The starting design is a nanobody set against an Immunity protein 45 domain-containing protein from Gammaproteobacteria.

Target sequence: MKLVDSPTEQIYRGSVLRFPATHPYEKFVDFMVFEQHQDNTRGMGLMVTSGYKAGLISIVLPSESGKTSVDKAWLIANWNKWVYPDCNVEDVYLIDCYKI

Starting nanobody: EVQLVESGGGLVQAGGSLRLFCAASGFTFNYQPSAWLRQAPGKRREWVADINYEGNTNYADSVKDRFTISRDNAKNTVSLQMNSLKPEDTAIYFCARAAFAFSGVGELKEEHFAYWGQGTQVTVSS

This is the structural model for those sequences.
């Protein structure tokens, strides 16, 4: 389901954001939401979980984005500045978790 | 706390040189692209140079061949070597860093930077 079409208000750890990308990423890239050590200035983290860059922390979000989950409205409004400037947030897919 | 702190500003004669430094602290990782911007009195802040984690650089036409941006990933510092300084280079110089680690954006703009230092004054007298 596209992120902007999701009925959820909060995005929890283990959720995956899948979106079109450019070099140095592949044509698509996955960022997974993870918990990191938080302080007054920090919120949840995003980790690359696909392709050549998998395993790298891609961003640590500010505390305004949420402390134990990511506020969807904040994420949509701040996508290009905070997460990834090379795609429109309307092209981002939200996946609840990896299924095995 | 995430911080960027500039140093190395001062007064210099036209034709002289200065080296600015930007020290970063509190970041969880250091992959983000960094930049120097400047604001002259009565003018809008303008982009001067940027550098990504891999060392790829871009420069404003007004400073090309005179200024060199570099980074030391081990020390988490970014520097700006400024040579052949002119009175029009007089400004407050700001260090800035993006929030995102990687992108295909060639020239970074002020809107891309989430973190800012307080600025350091550079004054070039004629």

Residues are numbered sequentially along each chain, not by an antibody scheme. All structures and outcomes here are computed, so they are plausible predictions that no measurement has confirmed.

The nanobody sits on the target through two loops, CDR1 and CDR3. In CDR1, the Gly26 backbone and Thr28 hydrogen-bond to target Arg42, and Thr28 also touches target Val60. Phe29 lies along target Ile57, Ser58 and Ile59, and Tyr31 meets target Leu56.

In CDR3, Ala99, Ala114 and Tyr115 gather around target Trp82, while Phe100, Ser103 and Val105 rest against target Pro85. Ala101 pairs its backbone with that of target Ser58, and the Gly104 backbone hydrogen-bonds to target Asp86. Phe102 occupies a patch formed by target Pro24, Tyr25, Lys53 and Leu56.

Every mutation is in the binder, and each step is made on and compared with the template, meaning the best design so far.

## Step 1: Positions 103 and 104

Problem: What does Ser103Phe + Gly104Lys do to the starting design?

Solution: Predicted affinity is higher, and this variant becomes the template. Where serine touches only target Pro85, Phe103 spreads across target Tyr84, Pro85 and Asp86. Lys104 replaces glycine's backbone hydrogen bond to target Asp86 with a salt bridge, and binder Phe100 gains target Trp82 and Val83. Wider packing and paired charges probably outweigh the close approach of binder Glu107 to the similarly charged Asp86, though neither mutation can be credited alone.

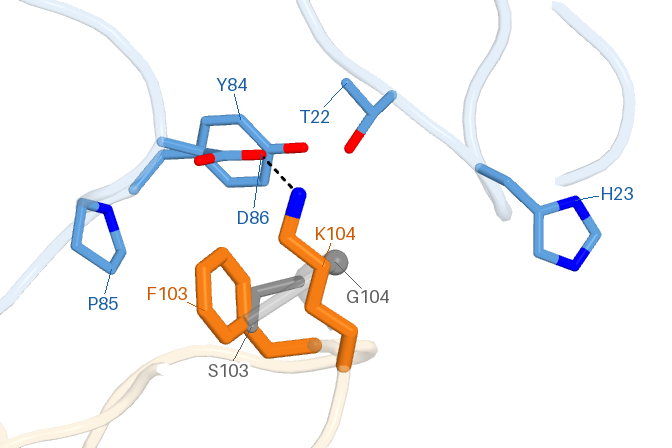
Ser103Phe + Gly104Lys, with old side chains in gray, new ones in orange, and target residues including Tyr84, Pro85 and Asp86 in blue. Here and below, any dashes link polar atoms that lie close in one sampled model; only those that persist from model to model count as bonds in the text.

## Step 2: Positions 31, 99, 101 and 104

Problem: How does Tyr31Leu + Ala99Phe + Ala101Ile + Lys104Arg fare?

Solution: Predicted affinity is far lower, and the template stays. The variant cannot be placed reliably, so its contacts are unknown. In the template, the two alanines sit against target Trp82 and Ser58, where larger side chains may not fit. The contact with target Leu56 and the salt bridge to target Asp86 could also suffer.

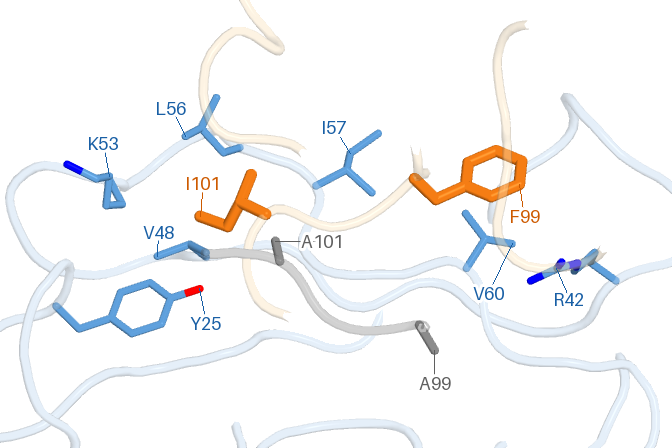
Ala101Ile + Ala99Phe, shown with target Tyr25, Val48, Leu56 and Ile57.

## Step 3: Positions 31 and 107

Problem: What follows from Tyr31Val + Glu107Thr?

Solution: Predicted affinity is about unchanged, and neither mutation is kept. Val31 loses tyrosine's contact with target Leu56, while Thr107 removes a negative charge near target Asp86. Elsewhere, binder Tyr53 gains target Pro24 and Lys53, and binder Ala114 gains target Lys81, but Phe100 leaves target Trp82 and Phe102 leaves target Pro24. The gains and losses may simply cancel.

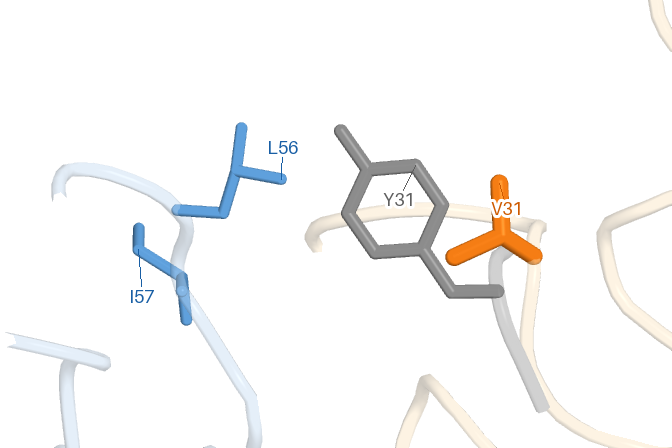
Tyr31Val beside target Leu56 and Ile57.

## Step 4: Positions 99 and 102

Problem: What is the effect of Ala99Pro + Phe102Tyr?

Solution: The pair has lower predicted affinity and is set aside. Pro99 keeps target Trp82 and adds target Ile59. Tyr102 leaves the patch around target Tyr25 for target Pro85 and Asp86, hydrogen-bonding to the latter, while binder Phe103 gives up that area for target Pro24. The largely nonpolar patch may suit a ring without a hydroxyl, although proline could also reshape the loop. A new salt bridge from binder Glu54 to target Lys53 apparently does not compensate.

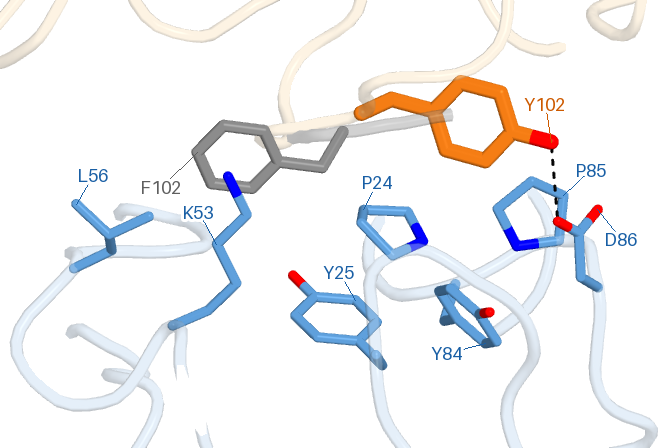
Phe102Tyr with target Pro24, Tyr25, Lys53, Leu56, Pro85 and Asp86.

## Step 5: Positions 102, 103, 112 and 113

Problem: How does Phe102Trp + Phe103Ser + His112Tyr + Phe113Leu compare?

Solution: Predicted affinity is higher, and all four mutations pass into the template. Trp102 holds target Pro24, Tyr25, Lys53 and Leu56 as phenylalanine does, perhaps covering them more fully with its larger ring system. The restored Ser103 gives up target Tyr84 but keeps target Pro85 and hydrogen-bonds to target Asp86. Like their predecessors, Tyr112 rests on target Pro85 and Leu113 only grazes target Lys81.

Binder Lys104 gains a backbone hydrogen bond to target Asp86 and Val105 regains target Pro85, while Phe100 loses target Lys81, Trp82 and Val83. The improvement belongs to the set as a whole.

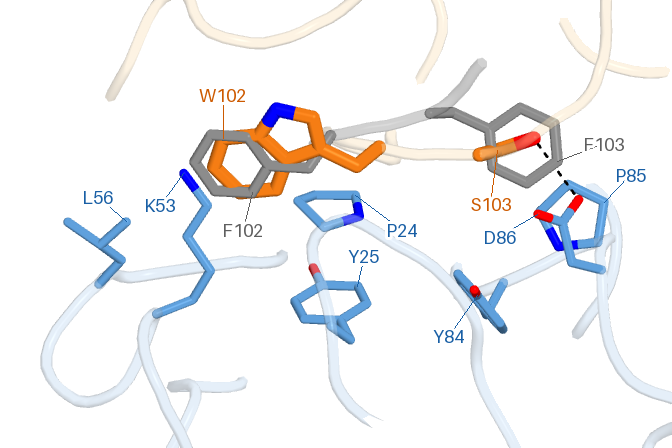
Phe102Trp + Phe103Ser with target Pro24, Tyr25, Lys53, Leu56, Pro85 and Asp86.

## Step 6: Positions 99 and 113

Problem: What happens with Ala99Phe + Leu113Asn?

Solution: Predicted affinity is much lower, so the template holds. No dependable pose emerges. A phenyl ring may crowd target Trp82 where alanine's methyl group fits. Leu113 hardly reaches target Lys81, so any harm from a polar asparagine might come through the loop's own structure.

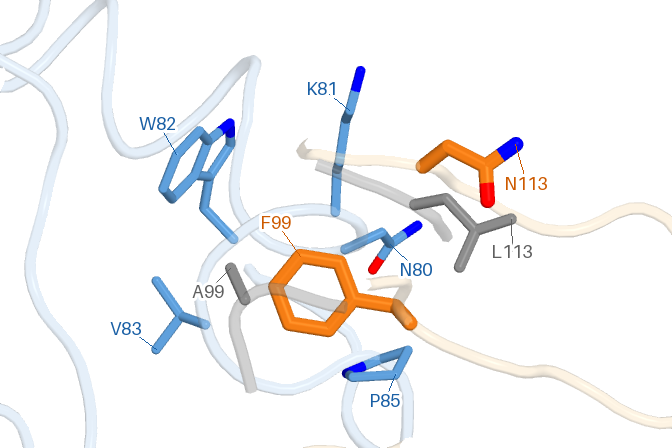
Ala99Phe + Leu113Asn laid onto the template's pose, with target Lys81 and Trp82.

## Step 7: Positions 99, 103, 111 and 112

Problem: Where does Ala99Ile + Ser103Gly + Glu111Asp + Tyr112Val lead?

Solution: It gives far lower predicted affinity and is dropped. With the pose uncertain, only the old contacts offer clues. Isoleucine adds branched bulk by target Trp82, glycine removes the serine side chain by target Asp86, and valine offers target Pro85 less surface than tyrosine. Glu111 merely brushes target Lys81 to begin with.

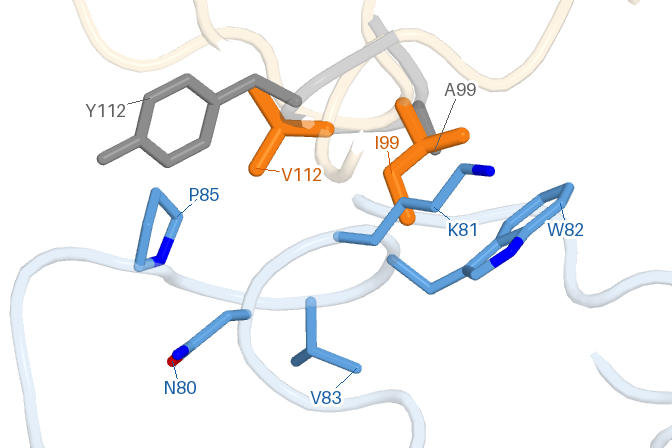
Ala99Ile + Tyr112Val overlaid on the template's pose, with target Trp82 and Pro85.

## Step 8: Positions 103, 112, 114 and 115

Problem: What comes of Ser103Asp + Tyr112Met + Ala114Ile + Tyr115Asn?

Solution: Predicted affinity is sharply lower, leaving the template in place. The variant has no trustworthy placement. Asp103 would put a negative charge beside target Asp86, serine's hydrogen-bond partner. The other mutations would remove aromatic rings from target Pro85 and Trp82 and enlarge the small residue beside that tryptophan. Any of these could contribute.

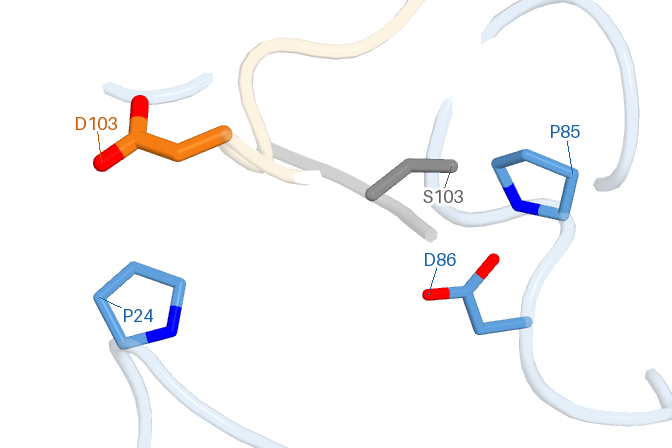
Ser103Asp laid onto the template's pose, with target Pro24, Pro85 and Asp86.

## Step 9: Positions 99 and 104

Problem: How does the template respond to Ala99Pro + Lys104Arg?

Solution: Predicted affinity is far lower, and the pair is not kept. The nanobody adopts a different pose, with residue 99 moving from target Trp82 to target Tyr25 and Tyr84. Arg104 finds no lasting partner, whereas Lys104 touches target Thr22 and Asp86 and bonds to the latter through its backbone. Keeping the positive charge is not enough here, possibly because proline redirects the loop.

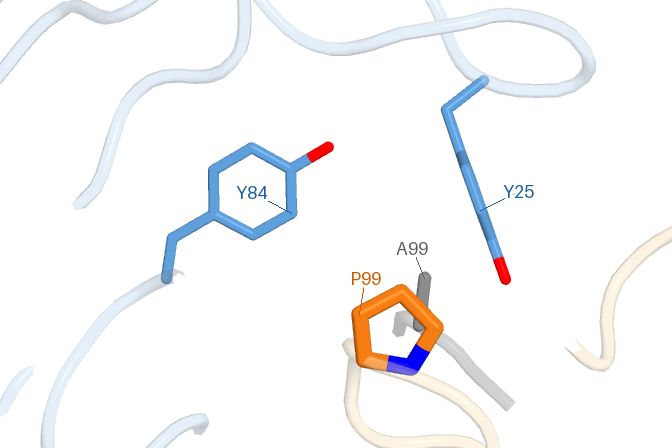
Ala99Pro with target Tyr25 and Tyr84, the old binder laid onto the new pose.

## Step 10: Positions 29, 99, 103 and 104

Problem: What does Phe29Tyr + Ala99Pro + Ser103Phe + Lys104Arg bring?

Solution: The result is much lower predicted affinity, and the template stands. The pose is unresolved. This set repeats the pair from step 9, adds a hydroxyl near target Ile57 and Ile59, and removes serine's hydroxyl by target Asp86. Phe103 is part of the gain in step 1, so it is hard to blame alone.

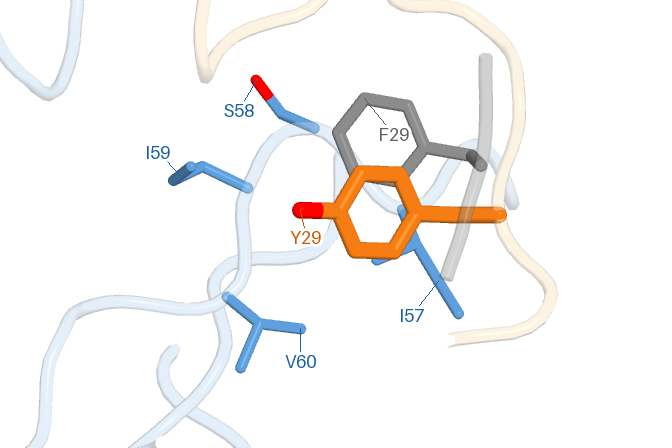
Phe29Tyr with target Ile57, Ser58, Ile59 and Val60.

## Step 11: Positions 26 and 102

Problem: How does Gly26Glu + Trp102Val turn out?

Solution: Predicted affinity is far lower, and both mutations are discarded. Glu26 lies against target Arg42, but glycine's backbone hydrogen bond is gone and no salt bridge replaces it. Val102 still touches target Pro24 and Tyr25 but seems too short to reach target Lys53 and Leu56. CDR1 contacts also shift: Thr28 loses target Val60, and Phe29 trades target Ser58 and Ile59 for that valine. Both loops may share in the loss.

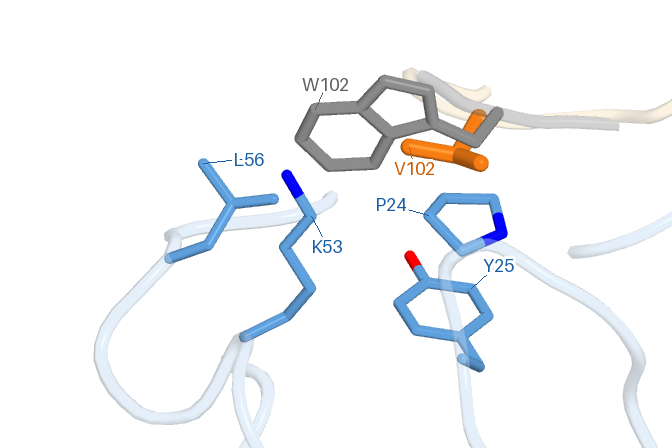
Trp102Val with target Pro24, Tyr25, Lys53 and Leu56.

## Step 12: Positions 105 and 115

Problem: What results from Val105Tyr + Tyr115Phe?

Solution: This variant has much lower predicted affinity and does not replace the template. Tyr105 loses valine's contact with target Pro85, while Phe115 stays on target Trp82. Binder Phe100 gains target Lys81 and Val83, and Tyr112 gains target Asn80. The lost contact suggests that a compact side chain suits position 105, but the missing hydroxyl at 115 may matter too.

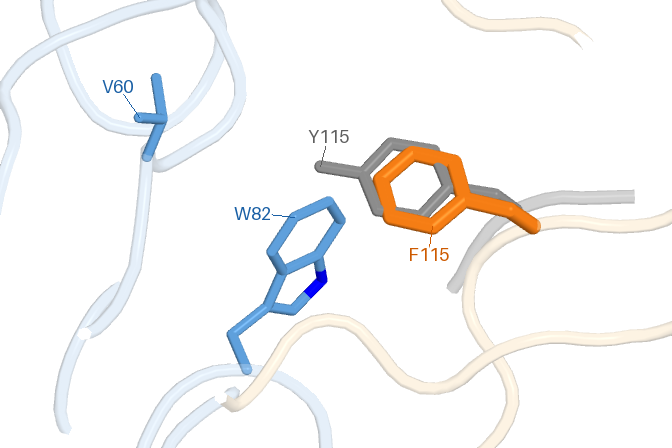
Tyr115Phe with target Val60 and Trp82.

## Step 13: Positions 29 and 103

Problem: What does Phe29Tyr + Ser103Pro change?

Solution: Predicted affinity is far lower, and the template is retained. Tyr29 keeps target Ile57 but loses target Ser58 and Ile59, perhaps because a hydroxyl suits this mostly nonpolar stretch poorly. Pro103 cannot donate a hydrogen bond to target Asp86, leaves target Pro85 and only skims target Pro24. Binder Val105 also comes off that Pro85. A hydrogen bond from Thr28 to target Arg42 and contact between Phe100 and target Trp82 appear too little to offset this.

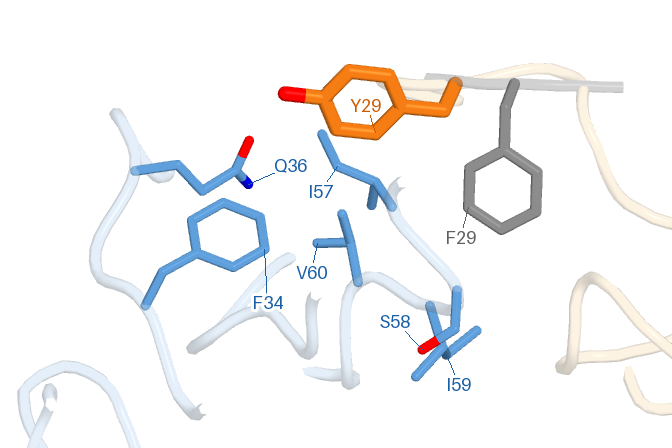
Phe29Tyr with target Phe34, Gln36 and Ile57 through Val60.

## Step 14: Positions 99 and 112

Problem: How does Ala99Leu + Tyr112Arg perform?

Solution: Predicted affinity is much lower, so neither mutation carries forward. No convincing pose is found. Leucine may be too large beside target Trp82, and arginine replaces the flat ring on target Pro85 with a flexible, charged chain.

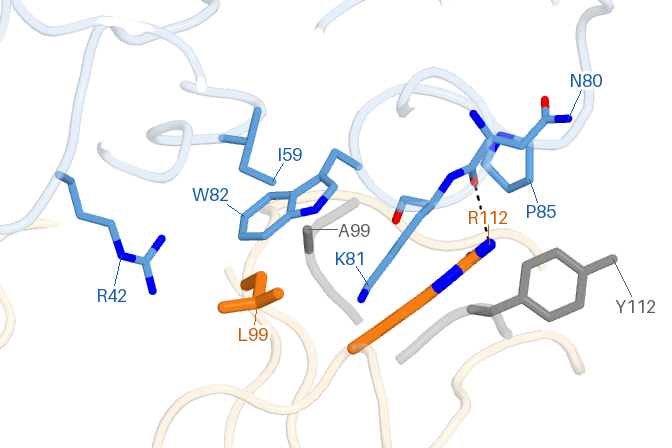
Ala99Leu + Tyr112Arg with target Ile59, Trp82 and Pro85.

## Step 15: Positions 27, 100, 113 and 115

Problem: What is the outcome of Phe27Ala + Phe100Arg + Leu113Thr + Tyr115Phe?

Solution: Predicted affinity is far lower, and the template stays. The variant's position on the target is uncertain. Arg100 would bring charge where a nonpolar ring meets target Pro85. Phe27 has no stable target contact, though it might support CDR1 from within. The effects of Thr113 near target Lys81 and Phe115 near target Trp82 cannot be separated from these.

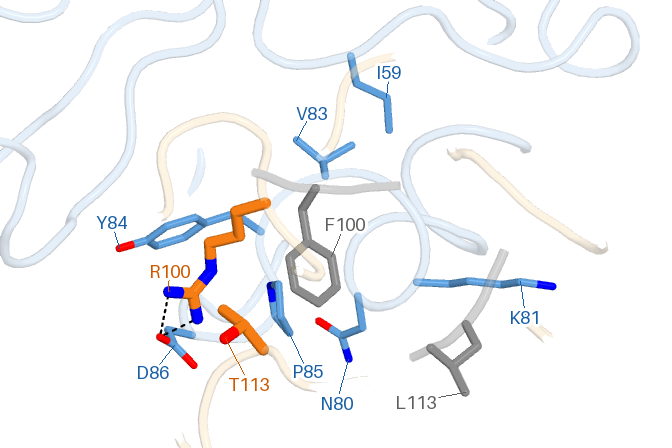
Phe100Arg + Leu113Thr with target Lys81, Val83 and Pro85.

## Step 16: Positions 27, 29, 103 and 112

Problem: How does Phe27Tyr + Phe29Tyr + Ser103Ala + Tyr112Pro rank?

Solution: With much lower predicted affinity, it is passed over. No reliable pose shows what changes. Tyr29 may again sit poorly along target Ile57 to Ile59, Ala103 has no hydroxyl for target Asp86, and Pro112 constrains the backbone while taking an aromatic ring away from target Pro85.

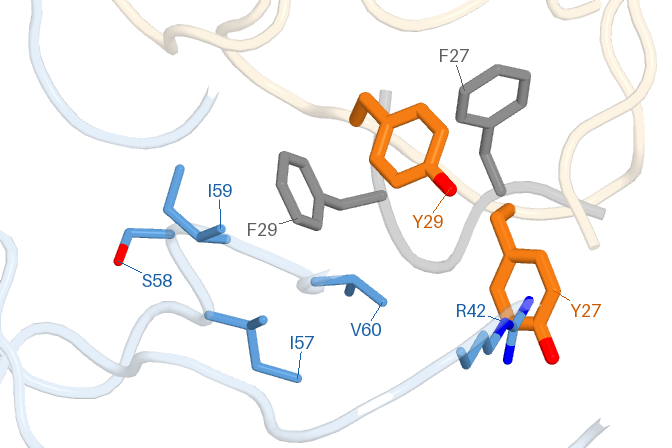
Phe29Tyr + Phe27Tyr overlaid on the template's pose, with target Arg42 and Ile57 through Val60.

## Step 17: Positions 28, 100, 101 and 113

Problem: What follows Thr28Ser + Phe100His + Ala101Leu + Leu113Phe?

Solution: Predicted affinity is sharply lower, and the template is unchanged. The complex is too uncertain to read. Serine lacks threonine's methyl group near target Val60, histidine is a more polar partner for target Pro85, and leucine may not fit where alanine lightly meets target Ser58. Phe113 is present in earlier templates, making it a less likely cause.

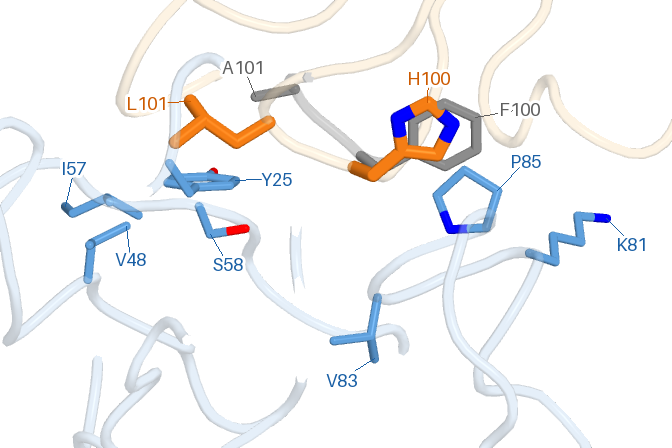
Phe100His + Ala101Leu with target Tyr25, Ser58 and Pro85.

## Step 18: Positions 31, 104, 105 and 113

Problem: What does Tyr31Arg + Lys104Arg + Val105Ala + Leu113Thr do?

Solution: Predicted affinity is far lower, and the set is not adopted. It yields no settled pose. Tyr31 only grazes target Leu56 and Ile57, as Leu113 does target Lys81, so those contacts explain little. Arg104 may disturb the fit at target Thr22 and Asp86, and Ala105 offers less surface to target Pro85.

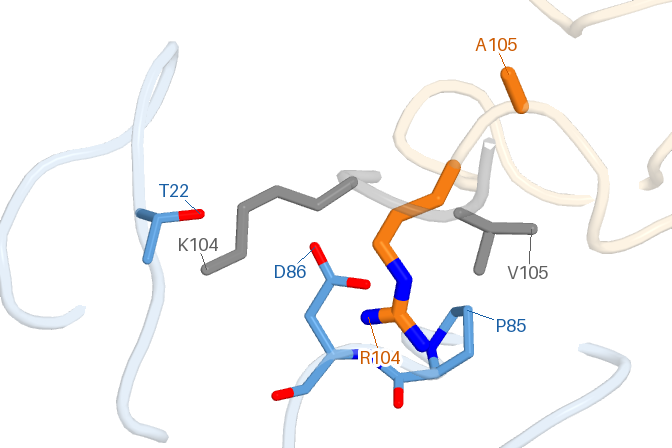
Lys104Arg + Val105Ala laid onto the template's pose, with target Thr22, Pro85 and Asp86.

## The resulting design

The best design overall is the template from step 5, which differs from the start by Phe102Trp + Gly104Lys + His112Tyr + Phe113Leu. Its predicted affinity is far higher than the starting design's, and its interface is modelled with moderate confidence.

Final nanobody: EVQLVESGGGLVQAGGSLRLFCAASGFTFNYQPSAWLRQAPGKRREWVADINYEGNTNYADSVKDRFTISRDNAKNTVSLQMNSLKPEDTAIYFCARAAFAWSKVGELKEEYLAYWGQGTQVTVSS

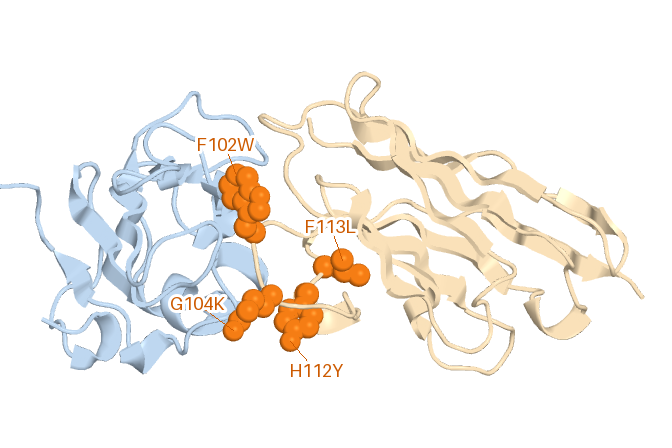
The whole final complex, with the target in pale blue, the binder in pale orange, and side chains that differ from the start as orange spheres.

## What this target wants from a binder

The predictions favor large aromatic side chains without a hydroxyl at two sites: binder Trp102 across target Pro24, Tyr25, Lys53 and Leu56, and binder Phe29 along target Ile57 to Ile59. Nearby, binder Gly26 offers its backbone to target Arg42, and Thr28 meets target Val60.

Around target Trp82, they favor the binder's small Ala99 and Ala114 with the ring of Tyr115. Target Pro85 is best covered by the binder's aromatic Phe100 and Tyr112 and compact Val105. At target Asp86, the preferred binder residues are a hydrogen-bonding serine at 103 and a lysine at 104, although phenylalanine at 103 also appears in an improved design.

The predictions disfavor every variant that replaces binder Ala99 with proline or a bulkier residue, enlarges Ala101, makes Phe100 polar, or puts tyrosine at 29 or arginine at 104. Variants with valine or tyrosine at 102, or aspartate or proline at 103, also have lower predicted affinity. Because these mutations always come with others, the recurring patterns are firmer guides than any single substitution.